Target, a bacterial cytidine deaminase: MAQLDVNTLIGAAIAARNLAYAPYSRFQVGAAVLSSSGRIFSGGNIENASYPLAMCAERVAIYSAYAAGECELQALAVVTPTSDVASPCGACRQVILELAPHARIILLNLTGAIRYTSPNELLPYGFGPAQLNDQ

Starting antibody Fv: VH: QVQLVQSGAEVKKPGSSVKVSCKASGGNFRLTIIHWVRQAPGQGLEWMGEILIVLDETDYNQRFKGRVTITADESTSTAYMELSSLRSEDTAVYYCARTLVENKGHYFDIWGQGTLVTVSS VL: DIVMTQTPLSLSVTPGQPASISCRSSQSLVNLNGRTFLHWYLQKPGQSPQLLIYEASKRFSGVPDRFSGSGSGTDFTLKISRVEAEDVGVYYCMQSLEYPFTFGQGTKLEIK

In silico complex, binder last:
């Protein structure tokens, strides 16, 4: 993954916070994915008054890439407005494991704290397509 | 109120090295990219390289590969450019410039005042 | 490397008259997301460069509206609708699509 792509990806994730619909928590999270073709897809979290219907920024970005036919994802950046770097929720970890299994995961906050991780580190022993195909 | 303030002019002999500093005041230093650009007397602008502060990752113009080193010290919000094996054609004004990481177009919104480096025997 | 070619390299303009500066790149500056990586800077005499226009057509904060940028792909234009004395200096285009970032040769604008 080229340095210029990393710069652009992180910038897209930061800017995507402005796309969030988060009236209930007031936490604006941004996320961006880089596909193997070099395209970037981004999104902010989208809340709902029925809280289980909320959509995390990570999933907005991943689903946007899939909706455009870009299914090979190289990297995911997530920016949270927290004092420490926040990790994706369990549902997002499962989505990342299945839909972005080879992506480099970059977690940031707004002060520049950073953590690198991977789908397998986020969800060790996760359920995936291999488990469905087990005879 | 963000500013980039560079170190003062230097006179150097051929074969030596120079290290120019670029101190950022205001803003969030970790979420910036610091670029170095030089301008020989009466000439245009030449991009030398950059550092993404949050990742401590650099990229260099291959014309300078092996001679330029860009570093940063987060505790002082200062970036450095060191140019080694100086030659007379390295006489130039050296600028630092900033890109905010959130600005996806990678343009330079703030420039330092410039540092004249003169290489002469 | 992407070659950036500016024309003219020098121009003299009567105050109040328009000016136009052209910049051509050796390859398209539009990425796969449709974003254009072409920027314009002004270096006034004795000063460091300052940003005028970013992403081909977006005016940077504090830049007078007499400055405008246009173009796409490989051909770009900076226009000044009515040149003022403070506009003298050297204008540079720059591409930031790929490393190394490269500048045009510069266009020196003078007042007649």
């Amino acid at each position: 993954m080229a340095q210029l792509d990393v710069n652009t990806l992180i910038g897209a994730a930061i800017a995507a916070r402005n796309l969030a619909y988060a009236p209930y928590s007031r936490f604006q999270v941004g996320a961006a994915v880089l596909s193997s073709s070099g395209r970037i897809f981004s999104g902010g979290n989208i809340e709902n008054a029925s809280y289980p219907l909320a959509m995390c920024a990570e999933r907005v970005a991943i689903y946007s890439a899939y909706a455009a036919g870009e299914c090979e994802l190289q990297a995911l950046a997530v920016v949270t407005p927290t004092s420490d770097v926040a990790s994706p929720c369990g549902a997002c970890r499962q989505v990342i494991l299945e839909l972005a299994p080879h992506a480099r995961i970059i977690l940031l906050n707004l002060t520049g704290a950073i953590r690198y991780t991977s789908p397998n580190e986020l969800l060790p022993y996760g359920f995936g397509p291999a488990q469905l195909n087990d005879q | 109120q963000v500013q980039l303030v560079q170190s003062g002019a230097e006179v150097k002999k051929p074969g030596s090295s120079v290290k120019v500093s670029c101190k950022a005041s205001g803003g969030n230093f970790r979420l910036t990219i610091i670029h170095w650009v030089r301008q020989a007397p009466g000439q245009g602008l030449e991009w030398m390289g950059e550092i993404l502060i949050v990742l401590d990752e650099t990229d260099y113009n291959q014309r300078f590969k092996g001679r330029v080193t860009i570093t940063a010290d987060e505790s002082t919000s200062t970036a450095y450019m060191e140019l080694s094996s100086l030659r007379s054609e390295d006489t130039a004004v050296y600028y630092c410039a900033r890109t905010l990481v959130e600005n996806k177009g990678h343009y330079f919104d703030i420039w330092g005042q410039g540092t004249l480096v003169t290489v002469s025997s | 490397d992407i070659v950036m070619t500016q024309t003219p390299l020098s121009l003299s303009v009567t105050p109040g008259q328009p000016a136009s500066i052209s910049c051509r790149s050796s390859q398209s500056l539009v990425n796969l997301n449709g974003r254009t990586f072409l920027h314009w800077y002004l270096q006034k005499p004795g000063q460091s460069p300052q940003l005028l226009i970013y992403e081909a057509s977006k005016r940077f904060s504090g830049v007078p509206d007499r400055f405008s940028g246009s173009g796409s792909g490989t051909d770009f234009t900076l226009k000044i609708s009515r040149v003022e004395a403070e506009d003298v200096g050297v204008y540079y285009c720059m591409q930031s699509l790929e490393y190394p970032f490269t500048f045009g040769q510069g266009t020196k604008l003078e007042i007649k």

The site centres on the target's first helix, from Gln3 to Ala15, flanked by the stretches around Arg39 and Gly112. Antibody residues are marked heavy or light and numbered sequentially along each chain. All structures and binding outcomes here are computed predictions, not measurements. Each trial alters the template, meaning the best design so far.

Trial 1. Is binding to the target diminished in the variant with heavy Val101Ser and heavy Glu102His?

Prediction: Yes, diminished. In the template, these CDR-H3 residues rest against target Ile10 and Ile14, respectively. Serine may cover a hydrophobic surface less well than valine, but the variant cannot be placed reliably, and neither change is tested alone.

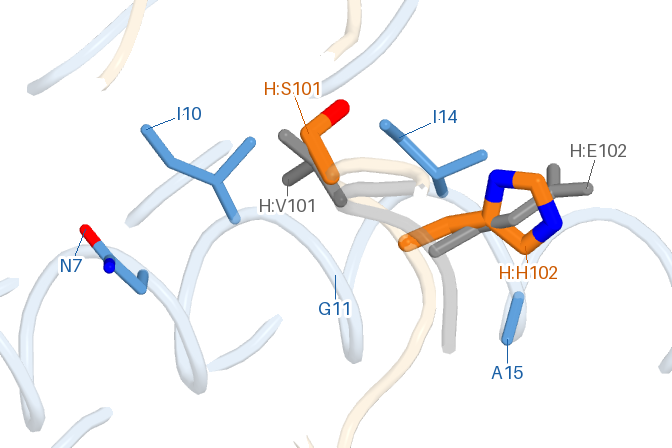
Heavy Val101Ser and Glu102His are overlaid on the template's pose near target Ile10 and Ile14, with old side chains gray, new ones orange and target residues blue. Each close-up shows one of several predicted models, with close polar atoms joined by dashes; the text counts only contacts that most of the models share.

Trial 2. Can light Asn33Tyr with light Tyr99Met be regarded as beneficial for engaging the target?

Prediction: No, the pair is detrimental. Light Asn33 hydrogen-bonds to the backbone of target Ile40, while light Tyr99 lies against target Gln3 and Leu4. Replacing the short amide or the ring could disturb these contacts, though the variant's pose is uncertain.

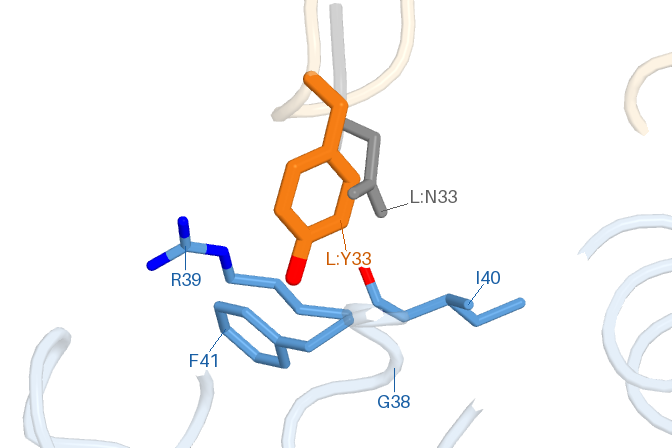
Light Asn33Tyr is overlaid on the template's pose beside target Gly38, Arg39 and Ile40.

Trial 3. How does heavy Leu52Tyr fare against the target compared with the template?

Prediction: It fares worse. This CDR-H2 leucine only grazes target Gln3, Val6 and Asn7. A larger ring may not fit there, but no dependable pose shows what tyrosine does.

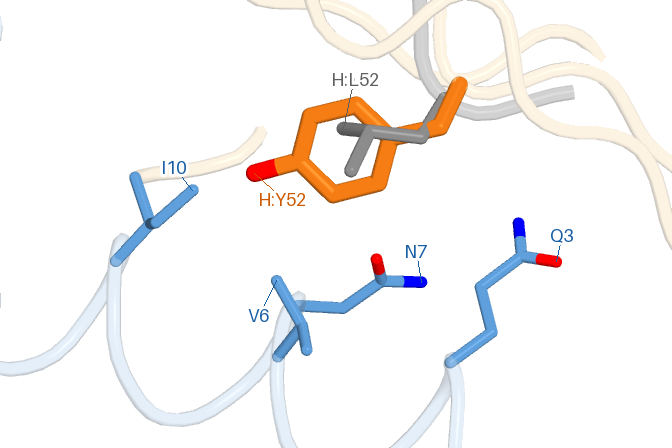
Heavy Leu52Tyr is shown with target Gln3, Val6, Asn7 and Ile10.

Trial 4. Is binding diminished in the heavy Leu52Ser variant?

Prediction: No, it is enhanced, and this variant becomes the template. Serine hydrogen-bonds to target Asn7, which leucine hardly reached. Heavy Glu50 switches its hydrogen bond from target Asn7 to Gln3, and the heavy Thr58 backbone also bonds to that glutamine. Heavy Leu55 leaves target Ile114 and Tyr116 for Val6. A small side chain seems to let the loop settle against the helix.

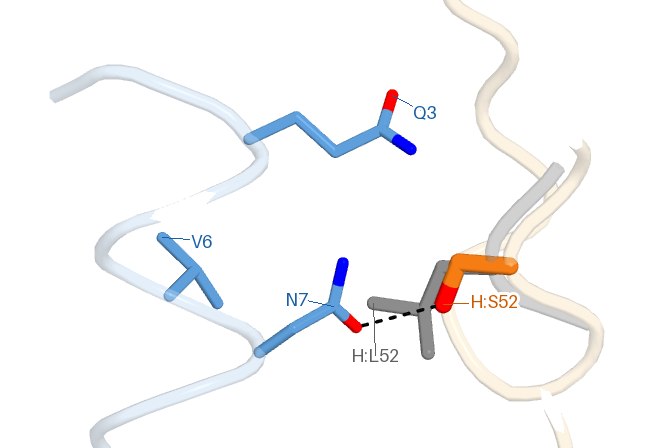
Heavy Leu52Ser is shown with target Gln3, Val6 and Asn7.

Trial 5. Can light Tyr99Arg be regarded as beneficial?

Prediction: No, it is strongly detrimental. The CDR-L3 tyrosine leans on target Leu4. A flexible, charged arginine is plausibly a poor partner for that leucine, although its own contacts cannot be assigned with confidence.

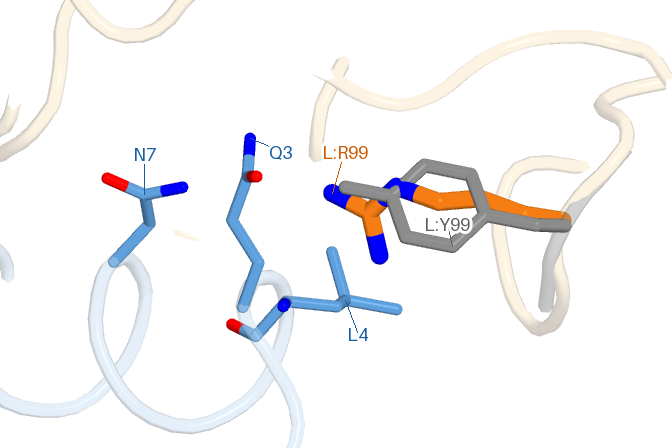
Light Tyr99Arg is overlaid on the template's pose near target Gln3, Leu4 and Asn7.

Trial 6. How does heavy Ser52His fare compared with the template?

Prediction: It fares far worse. The change removes the hydroxyl that bonds to target Asn7, and no reliable pose emerges. Histidine can also form hydrogen bonds, so its bulk is the likelier problem, as with tyrosine here.

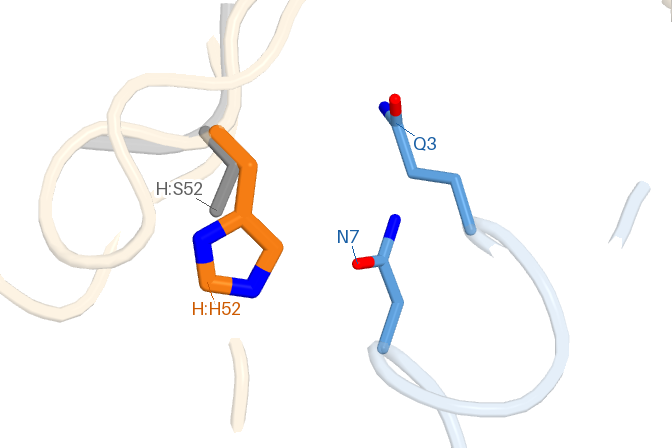
Heavy Ser52His appears beside target Gln3 and Asn7.

Trial 7. Is binding diminished in the heavy Lys104Ile variant?

Prediction: No, it is greatly enhanced, and the change is carried forward. The template's lysine touches target Ala12, whereas isoleucine covers both Gly11 and Ala12. These small residues leave a shallow, uncharged patch on the helix, which probably suits a compact, neutral side chain better than a long, charged one.

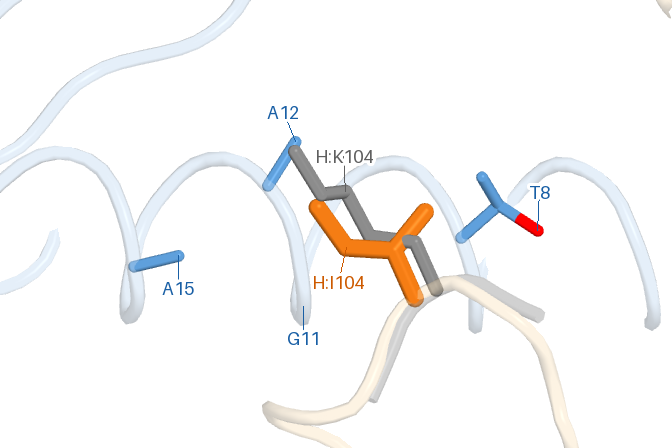
Heavy Lys104Ile is shown with target Thr8, Gly11, Ala12 and Ala15.

Trial 8. Can heavy Leu31Phe with light Phe101Leu be considered beneficial?

Prediction: No, the pair is detrimental. Heavy Phe31 keeps target Ile14, Leu110 and Gly112 as partners and trades Thr111 for Leu108. Light Leu101 loses the ring's steady contact with target Leu4, and heavy His106 loses contact with target Asn7. Looser packing near the start of the helix may be the cost, but either change could be responsible.

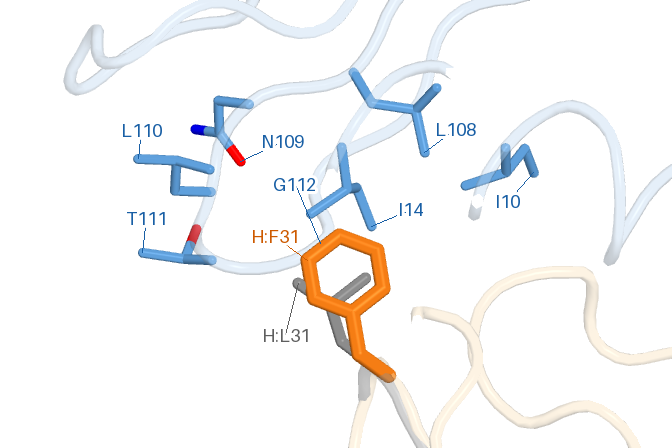
Heavy Leu31Phe appears among target Ile14, Leu108, Leu110, Thr111 and Gly112.

Trial 9. How does heavy Ile104Thr with light Leu32Pro fare against the target?

Prediction: It fares better, and both changes enter the template. Threonine still covers target Gly11 and Ala12, and proline, like leucine, sits against target Gly38 and Arg39. Neighbouring light Asn33 gains contact with that arginine. Threonine preserves a neutral, branched shape, and proline may steady CDR-L1, but the credit cannot be divided between them.

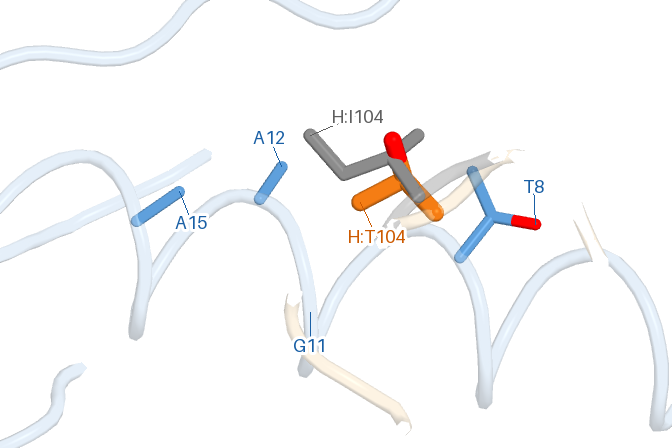
Heavy Ile104Thr is shown with target Thr8, Gly11, Ala12 and Ala15.

Trial 10. Is binding diminished with heavy Ser52Asp and heavy Asp59Ser?

Prediction: Yes, diminished. Heavy Asp52 touches target Asn7 without serine's hydrogen bond. Heavy Glu50 shifts its bond from target Gln3 back to Asn7, which heavy Leu55 now also touches. Heavy position 59 only brushes target Gln3 with either residue. A new negative charge near heavy Glu50 may be unfavorable, though the pairing leaves this unproven.

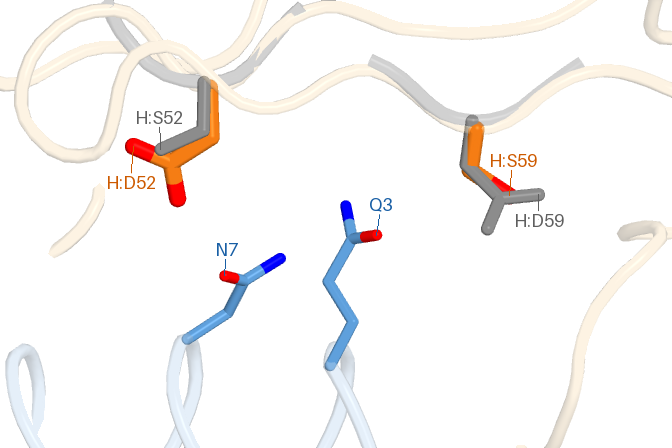
Heavy Ser52Asp and Asp59Ser appear with target Gln3 and Asn7.

Trial 11. Can heavy Ser52Val with light Pro32Ser be regarded as beneficial?

Prediction: No, the pair makes little difference, and the template stays. Valine merely skims target Asn7, which bonds instead to heavy Glu50 and light Tyr99. Heavy Ile33, Glu50 and Leu55 lose their contacts with target Asn7, Gln3 and Val6, respectively. Light Ser32 retains proline's contacts and adds a hydrogen bond to the target Ser37 backbone. Gains and losses may cancel, and valine may be small enough to be tolerated.

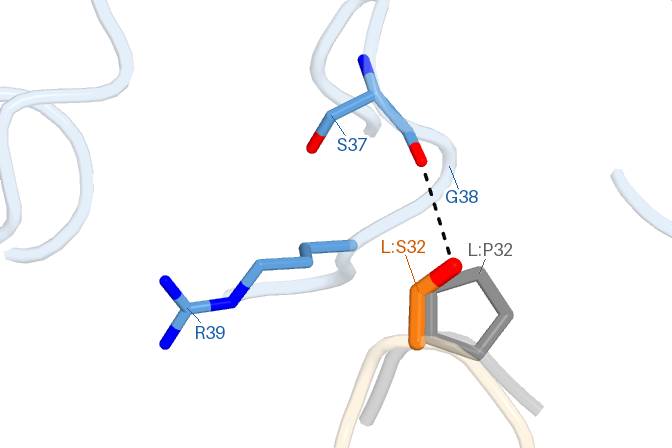
Light Pro32Ser is shown with target Ser37, Gly38 and Arg39.

Trial 12. How does heavy Ser52Leu with heavy His106Trp fare compared with the template?

Prediction: It fares far worse. Tryptophan, like histidine, touches target Leu4 and Asn7 and hydrogen-bonds to Thr8. Leucine meets target Asn7 without bonding to it, and the same heavy Ile33, Glu50 and Leu55 contacts disappear as in trial 11. Those losses alone therefore do not explain the large drop. Trial 4 suggests that leucine contributes, while tryptophan's share is unknown.

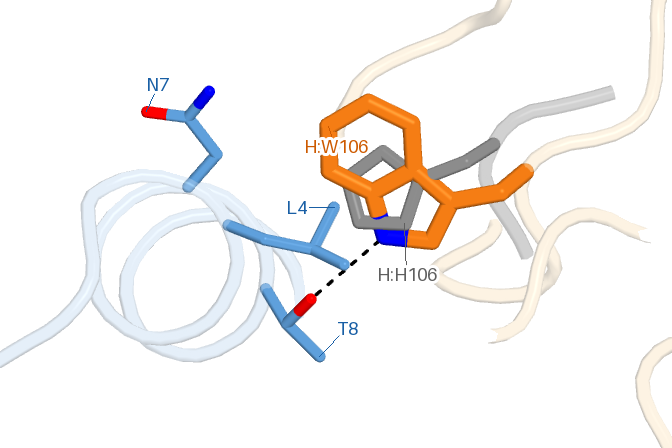
Heavy His106Trp appears beside target Leu4, Asn7 and Thr8.

Trial 13. Is binding diminished with heavy Ser52Leu and light Asn33Phe?

Prediction: Yes, greatly diminished. The template's side chains hydrogen-bond to target Asn7 and the Ile40 backbone, respectively, and neither replacement side chain can do so. Added bulk and lost bonds are plausible causes, but the variant's placement is too uncertain to confirm them.

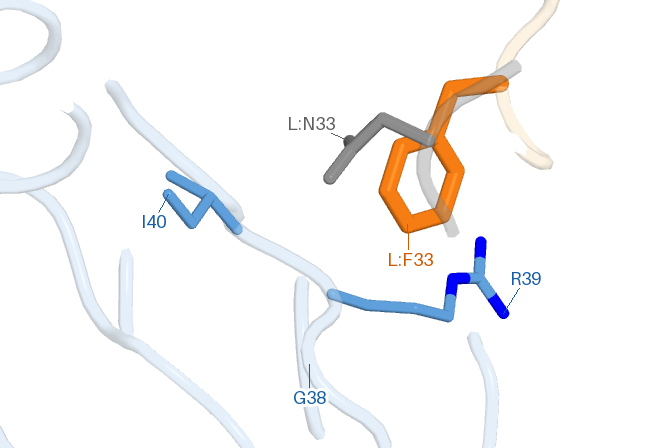
Light Asn33Phe is shown with target Gly38, Arg39 and Ile40.

Trial 14. Can heavy Ile33Asn with heavy His106Tyr be considered beneficial?

Prediction: No, the pair is detrimental. Heavy Asn33 scarcely reaches target Asn7, where isoleucine was in contact. Tyrosine still lies against target Leu4 and Asn7, but bonds to Asn7 instead of Thr8. Heavy Leu55 also loses touch with target Ile10. The fit along the helix appears looser, through either change or both.

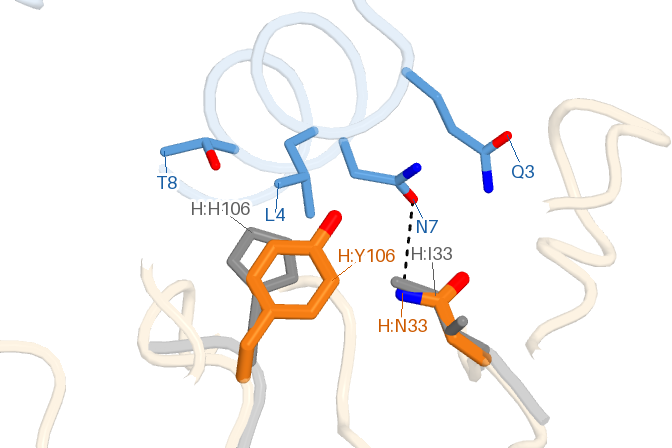
Heavy Ile33Asn and His106Tyr appear with target Gln3, Leu4, Asn7 and Thr8.

The best design overall comes from trial 9. It differs from the start by heavy Leu52Ser, heavy Lys104Thr and light Leu32Pro, and its predicted binding is far better.

Its sequence: VH: QVQLVQSGAEVKKPGSSVKVSCKASGGNFRLTIIHWVRQAPGQGLEWMGEISIVLDETDYNQRFKGRVTITADESTSTAYMELSSLRSEDTAVYYCARTLVENTGHYFDIWGQGTLVTVSS VL: DIVMTQTPLSLSVTPGQPASISCRSSQSLVNPNGRTFLHWYLQKPGQSPQLLIYEASKRFSGVPDRFSGSGSGTDFTLKISRVEAEDVGVYYCMQSLEYPFTFGQGTKLEIK

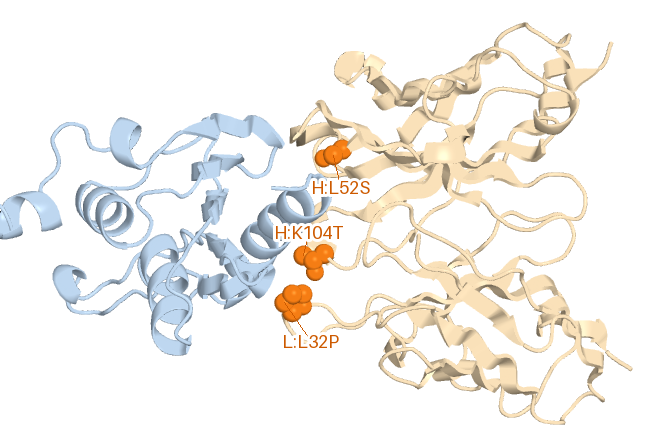
The whole final complex shows the target in pale blue and the antibody in pale orange, with side chains that differ from the start as orange spheres.

The predictions favor a binder that fits compact side chains against the target's first helix. The clearest preferences are a small, neutral residue at heavy 52, where serine bonds to target Asn7, and a neutral, branched residue at heavy 104, isoleucine or threonine, over target Gly11 and Ala12.

They also favor keeping the rings of light Tyr99 and Phe101 on target Leu4, heavy His106 bonded to target Thr8, and heavy Ile33, Val101 and Glu102 against target Asn7, Ile10 and Ile14, respectively. On one flank, light Pro32 covers target Gly38 and Arg39 while the light Asn33 amide bonds to the target Ile40 backbone. On the other, nonpolar heavy Leu31 meets target Leu110 and Gly112, whose backbones bond to heavy Asn28 and Arg30. Among these positions only light 99 is varied alone, so the other preferences are tentative.

The predictions argue against bulky residues at heavy 52, lysine at heavy 104 and arginine at light 99, and, less certainly, against aspartate at heavy 52 and aromatic rings at light 33.